# A nanobody against a fungal ABM domain

The target is an ABM domain-containing protein from Phaeosphaeriaceae: MAASATPQAAITTSVHVKVIVDPVNTAAFLAALKRAQTVVTALPESVSWELYHKPEAPGEFRYTENWNASLEWIMAAAAENEACQEYFATTEKMLIKPREMEVWTRMDGDGWVVLKE

The binder starts as this 120-residue nanobody: EVQLVESGGGLVQAGGSLRLSCAASGFSYDILGSYWYRQAPGKEREWVAAITSNGKKYYADSVKGRFTISRDNSKNTVYLQMNSLKPEDTAVYYCNVLTRTKSGTYRFYWGQGTQVTVSS

This is the structural model for those sequences.
């Protein structure tokens, strides 16, 4: 049986964002984040997007954006995207600490990438 | 500590011009991106303009052709030249920058804002 091979998307940049919101703002924050997620993941260069939380620390979130693009390209795309900029502007007041961003390069060689079906 | 100070706001008649400045202090690391936002009374804060580290410039539709963002890296200062001002440009203008912390993460910093008032 010939398996249909889906090309593995290249990921050159992984952006990890930590946000801590006042828990009373969680619903409003997630609604704003969903709108930003929608426009980001519509871009062909966006490979995957995930949101994580800690049940023991209400209001603490981390989202991971994996891109087939350089950090410079990603920053330009975000800068010109009004929905992304609206997300930053409207959610700033919901945070109890400044958001933090980490940038990583995926190691693509030597079998470090394993995607399960 | 990184601090951002906006200046250059004030009262101006419609059709006039103002140049806003946003000076970073307490930090010498490269700025990855710089942004201007504004907030009119009773409205949500909205994006106005951006300049990325490679010098590319971006503008909201409402200000294209009238506003110009620029940067002087030797002074760690971002500017917003505002021409052909209209009463609907009245707002508090905020600068925002993305830069690296000592720990190697990236963080957004906001200024306190400067008032721009455009009279008809």

The site has a helical part, running from the target's L71 through M75, A79, Q85 and F88 to E92. Beside it, the target's P98 and R99 lead into a strand from E100 to V103. Numbering is sequential along each chain and follows no antibody scheme.

All structures and binding effects here are model predictions, not experimental findings. Each variant is compared with the parent sequence, meaning the best design so far, and mutations are always in the binder.

## CDR3 and the target's strand

What would you predict for complex formation with T to V at position 101 and R to V at position 107? The binder's T101 has no lasting contact, and R107 rests against the target's P98.

Complex formation is predicted to be favoured, and both mutations enter the parent sequence. V107 keeps the P98 contact, while V101 stays off the target. New backbone hydrogen bonds join the binder's G104 and F108 to the target's V103 and R99, respectively. Valine suits extended strands, so either mutation may help CDR3 line up with the target.

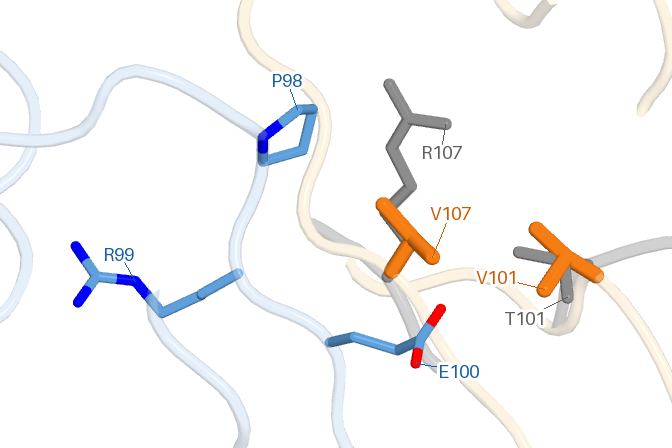
R to V at 107 and T to V at 101 near the target's P98, R99 and E100, with old side chains grey, new ones orange and target residues blue. In every panel, a dashed line is a polar contact in that particular model; the discussion ignores those that don't recur across predictions.

What happens to binding with K to S at position 102 and F to M at position 108? K102 makes no persistent contact, while F108 lies against the target's F88 and R99 and shares a backbone hydrogen bond with R99.

Predicted binding is roughly unchanged, so the parent sequence stays. M108 preserves all those contacts, and S102 makes none. A flexible hydrophobic side chain can apparently stand in for the ring.

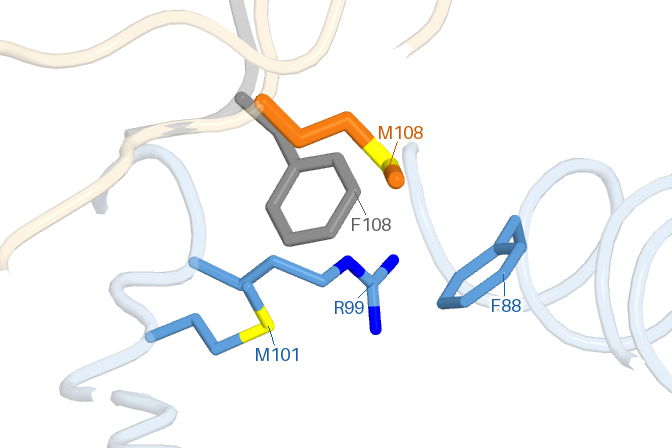
F to M at 108 beside the target's F88, R99 and M101.

## CDR1 and its neighbours

Does G to L at position 33 damage the interface? This CDR1 glycine has no regular contact with the target.

No, it is predicted to benefit binding, and L33 is carried forward. The leucine brushes the target's M75 and A79. The binder's Y35 shifts from the target's Q85 to A79 and F88, and the hydrogen bond from its Y37 moves to the Q85 backbone. Leucine probably fills a hydrophobic space that glycine leaves empty.

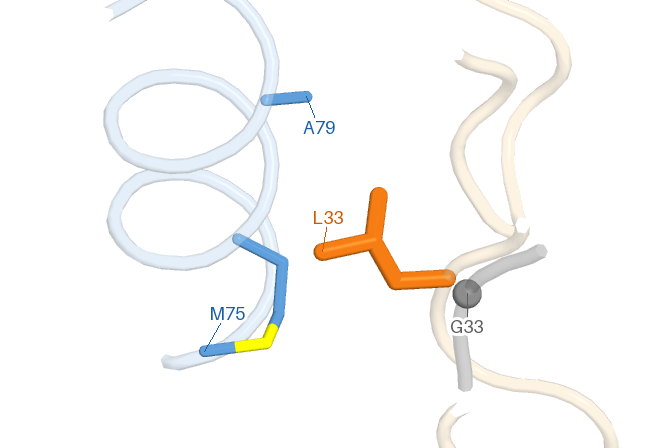
G to L at 33 beside the target's M75 and A79.

How would complex formation respond to L to R at position 32 and T to Y at position 52? L32 sits against the target's L71 and M75, and T52, in CDR2, against its A76.

It is predicted to be strongly disfavoured. R32 only grazes the target's L71 and E72, while Y52 spreads over E72, M75 and A76. The binder's Y35 loses the target's F88, and Y37 its bond to Q85. A charge on a hydrophobic patch, a bulky ring or both may displace the binder.

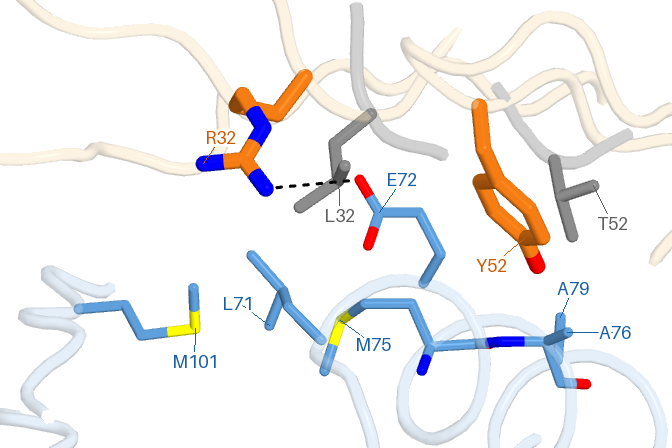
T to Y at 52 and L to R at 32 with the target's L71, E72, M75, A76 and A79.

## Tyrosines and the CDR3 glycine

What happens if we go with Y to V at position 35 and G to A at position 104? Y35 touches the target's A79 and F88, and G104 bonds to the backbone of its V103.

Predicted binding gets much weaker. V35 keeps A79 but not F88, and A104 loses the hydrogen bond, only skimming the target's M101 to V103. Valine is probably too short to replace the ring, and position 104 may need glycine's backbone freedom. The two effects cannot be separated here.

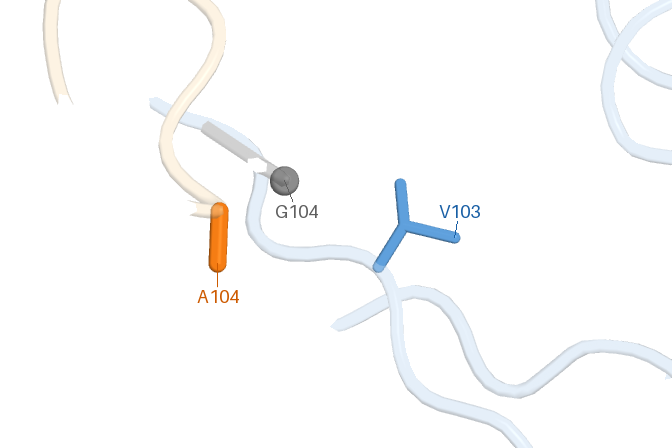
G to A at 104 beside the target's V103.

Is the interface harmed by G to V at position 104 and Y to R at position 106? G104 bonds to the target's V103, while Y106 lies over M101 and V103 and has a backbone hydrogen bond with M101.

Yes, binding is expected to suffer. R106 retains the tyrosine's contacts, but V104 loses its hydrogen bond, and the binder's L32 leaves the target's L71. Valine may constrain the loop, or arginine may make a poorer cover for two hydrophobic side chains.

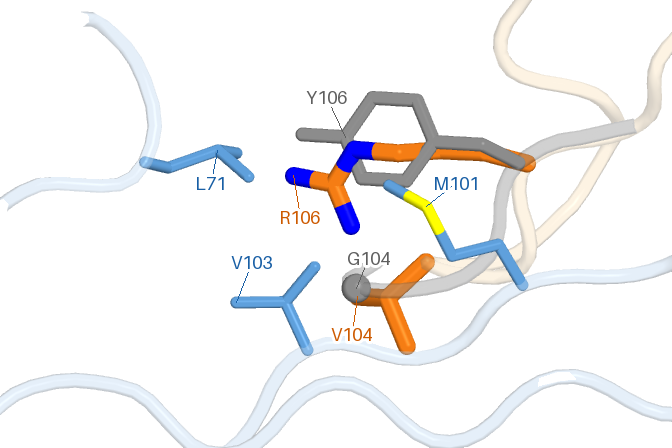
Y to R at 106 and G to V at 104 with the target's L71, M101 and V103.

What would you expect from L to V at position 32 and Y to K at position 35? L32 meets the target's L71 and M75, and Y35 its A79 and F88.

Complex formation is predicted to be disfavoured. V32 reaches only M75, and K35 trades both of the ring's contacts for a hydrogen bond to the target's Q85. That bond seemingly cannot repay the hydrophobic packing lost at the two positions.

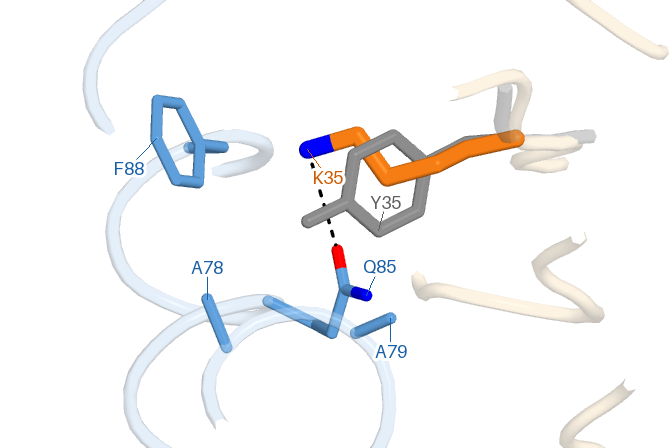
Y to K at 35 with the target's A78, A79, Q85 and F88.

What becomes of binding with Y to V at position 58 and L to V at position 98? Y58, in CDR2, leans on the target's A79 and E80, and L98, in CDR3, on its M101.

Little changes in the prediction, and the parent sequence stays. V58 keeps only E80, and V98 just reaches M101. A new salt bridge between the binder's K56 and the target's E80 may offset the thinner packing.

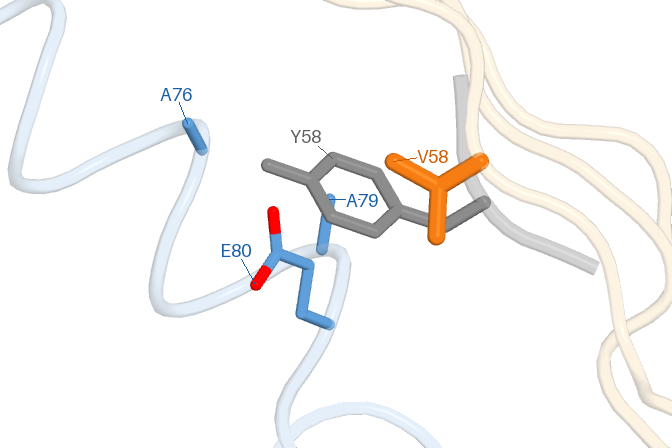
Y to V at 58 with the target's A76, A79 and E80.

## Loops on the helix and strand

Would L to I at position 33 and G to T at position 104 damage the interface? L33 lightly touches the target's M75 and A79, and G104 has its backbone bond to V103.

Yes, predicted binding suffers badly. T104 keeps that bond, but I33 contacts only M75. The binder's Y35 loses the target's F88, and Y37 its bond to Q85. Both new side chains branch next to the backbone, and either could disturb how the loops sit.

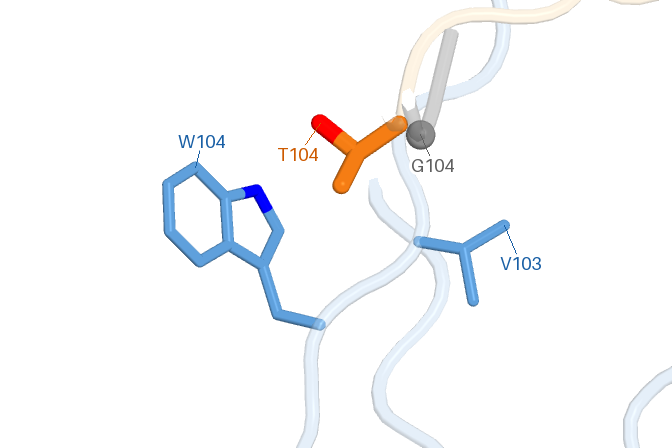
G to T at 104 beside the target's V103 and W104.

What do you predict for N to G at position 54 together with F to M at position 108? N54, in CDR2, has no lasting contact in the parent sequence, and F108 sits against the target's F88 and R99.

Complex formation is predicted to be strongly favoured, and both mutations are carried forward. M108 keeps the ring's contacts, and G54 comes just within reach of the target's E72. The binder's L33 settles onto the target's A79, and Y35 gains a hydrogen bond to the A78 backbone. Since M108 appeared earlier in a neutral variant, glycine may be the main contributor, perhaps by relaxing CDR2, but neither mutation is tested alone.

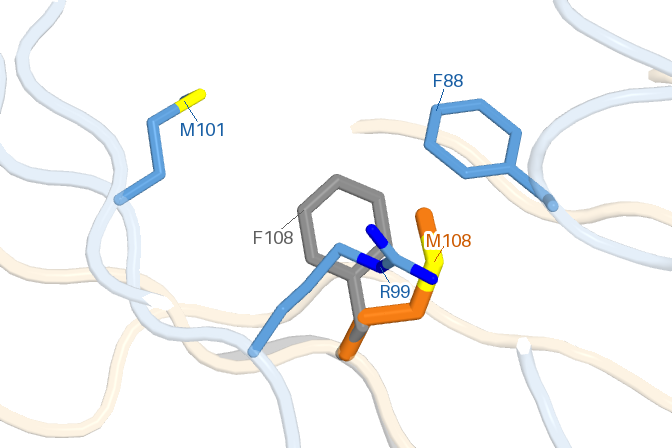
F to M at 108 with the target's F88, R99 and M101.

What happens with L to Y at position 33 and Y to I at position 106? L33 now rests on the target's M75 and A79, and Y106 covers its M101 and V103.

Binding is predicted to become much weaker. Y33 loses A79, and I106 loses V103 while keeping the backbone bond to M101. The binder's L32 also comes away from the target's L71 and M75. Tyrosine may be the wrong shape for position 33, and isoleucine too short for 106.

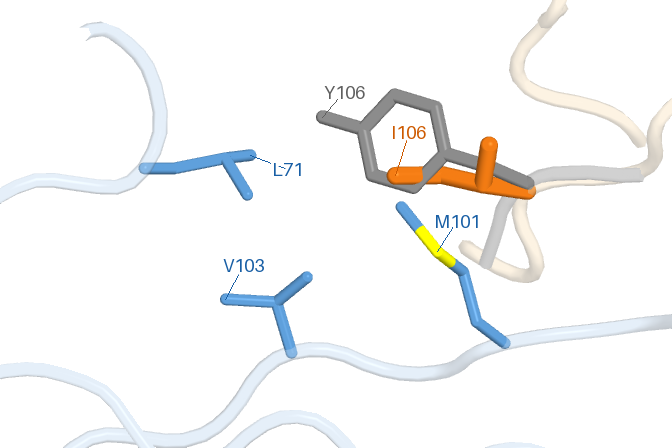
Y to I at 106 with the target's L71, M101 and V103.

## CDR1 against the helical face

Does L to W at position 32 hurt the interface? The leucine lies against the target's L71 and M75.

Yes, binding is expected to suffer. W32 keeps both contacts and adds the target's E72, but the binder's L33 loses A79 and its Y35 loses the bond to A78. The large ring probably pushes the rest of CDR1 out of place.

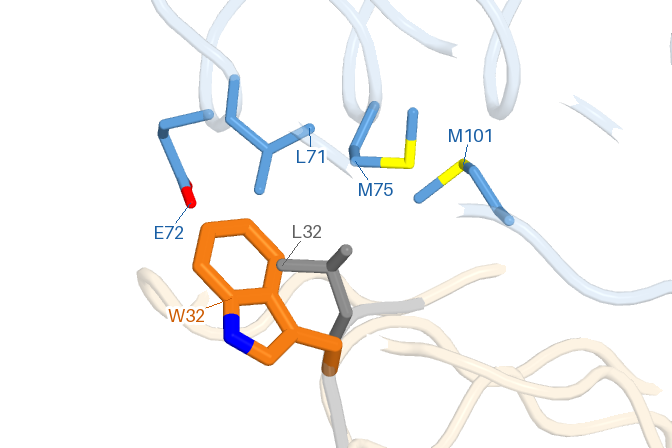
L to W at 32 with the target's L71, E72, M75 and M101.

How would complex formation fare with L to M at position 33 and T to S at position 52? L33 contacts the target's M75 and A79, and T52 its A76.

It is predicted to be strongly disfavoured. M33 holds only M75, and S52 leaves A76 for a faint contact with the target's E72. The binder's Y35 and Y37 both lose their hydrogen bonds. Leucine's branched tip, threonine's methyl group or both may help seat the binder against these small alanines.

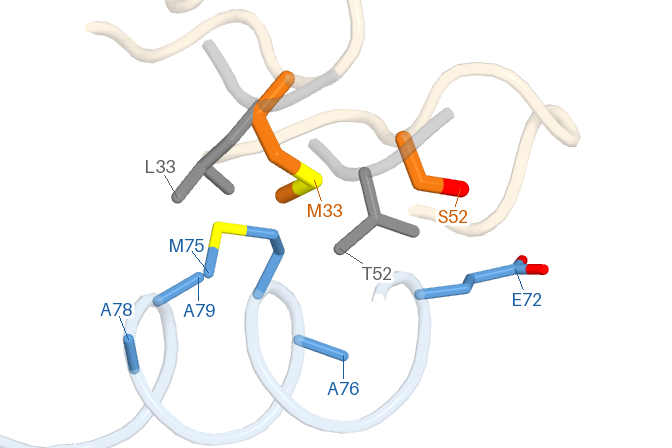
L to M at 33 and T to S at 52 with the target's E72, M75, A76, A78 and A79.

What follows from Y to D at position 35 and N to D at position 96? Y35 bonds to the target's A78 and lies against A79 and F88, which the binder's N96 also grazes.

Predicted binding falls sharply. Neither aspartate maintains a contact, and the binder's L33 loses the target's M75 and A79. Removing the ring and placing negative charges by a hydrophobic surface probably both cost binding.

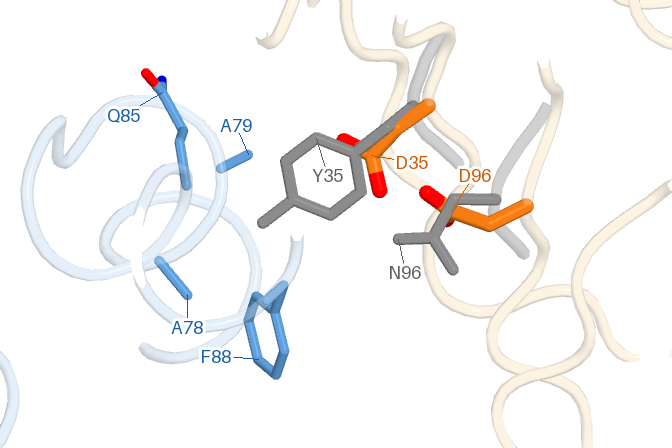
Y to D at 35 and N to D at 96 with the target's A78, A79, Q85 and F88.

## The strand edge and the L71 patch

Would G to L at position 104 and Y to A at position 109 damage the interface? G104 bonds to the target's V103, and Y109 rests on its P98.

Yes, binding is predicted to weaken. L104 preserves the backbone bond, but A109 no longer reaches the target. Losing the ring against proline may explain the result, though replacing glycine could also carry a cost that the contacts do not show.

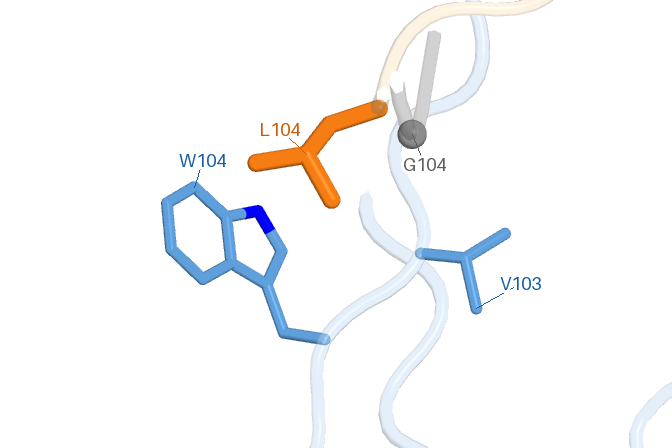
G to L at 104 beside the target's V103 and W104.

What would you predict for L to Y at position 32? L32 again starts against the target's L71 and M75.

Complex formation is predicted to be disfavoured. Y32 keeps both contacts, yet the binder's Y35 loses its bond to the target's A78, and A50 loses A79. As with tryptophan, a ring here seems to unsettle the packing nearby.

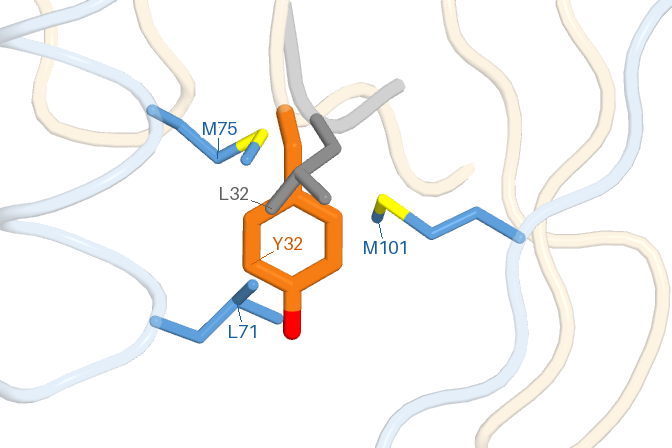
L to Y at 32 with the target's L71, M75 and M101.

## What this target wants

The best design overall carries L33, G54, V101, V107 and M108, and is predicted to bind far better than the starting nanobody: EVQLVESGGGLVQAGGSLRLSCAASGFSYDILLSYWYRQAPGKEREWVAAITSGGKKYYADSVKGRFTISRDNSKNTVYLQMNSLKPEDTAVYYCNVLTRVKSGTYVMYWGQGTQVTVSS

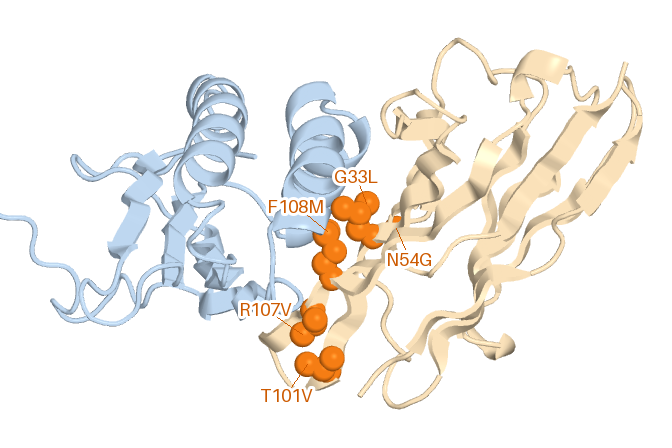
The whole final complex, with the target pale blue, the binder pale orange and side chains that differ from the start as orange spheres.

On the helical face, the predictions favour leucines at binder positions 32 and 33, covering the target's L71, M75 and A79. They favour tyrosine at 35, whose ring meets the target's A79 and F88 while its hydroxyl can bond to the A78 backbone. The binder's Y37 and W110 extend the interface across the target's Q85 to E92. In CDR2, the preferred design keeps threonine at 52 and has glycine at 54.

Along the strand, the predictions favour backbone pairing of binder positions 104, 106 and 108 with the target's V103, M101 and R99. The preferred residues are glycine at 104, tyrosine at 106 and 109, valine at 107 and a sizeable hydrophobic side chain, such as methionine, at 108.

Avoid aromatic rings at 32, where even added contact comes with weaker predicted binding, and short or charged side chains at 35. Every variant replacing L33, T52, G104 or Y106 is also predicted to bind less well, although each carries a second mutation that may share the blame.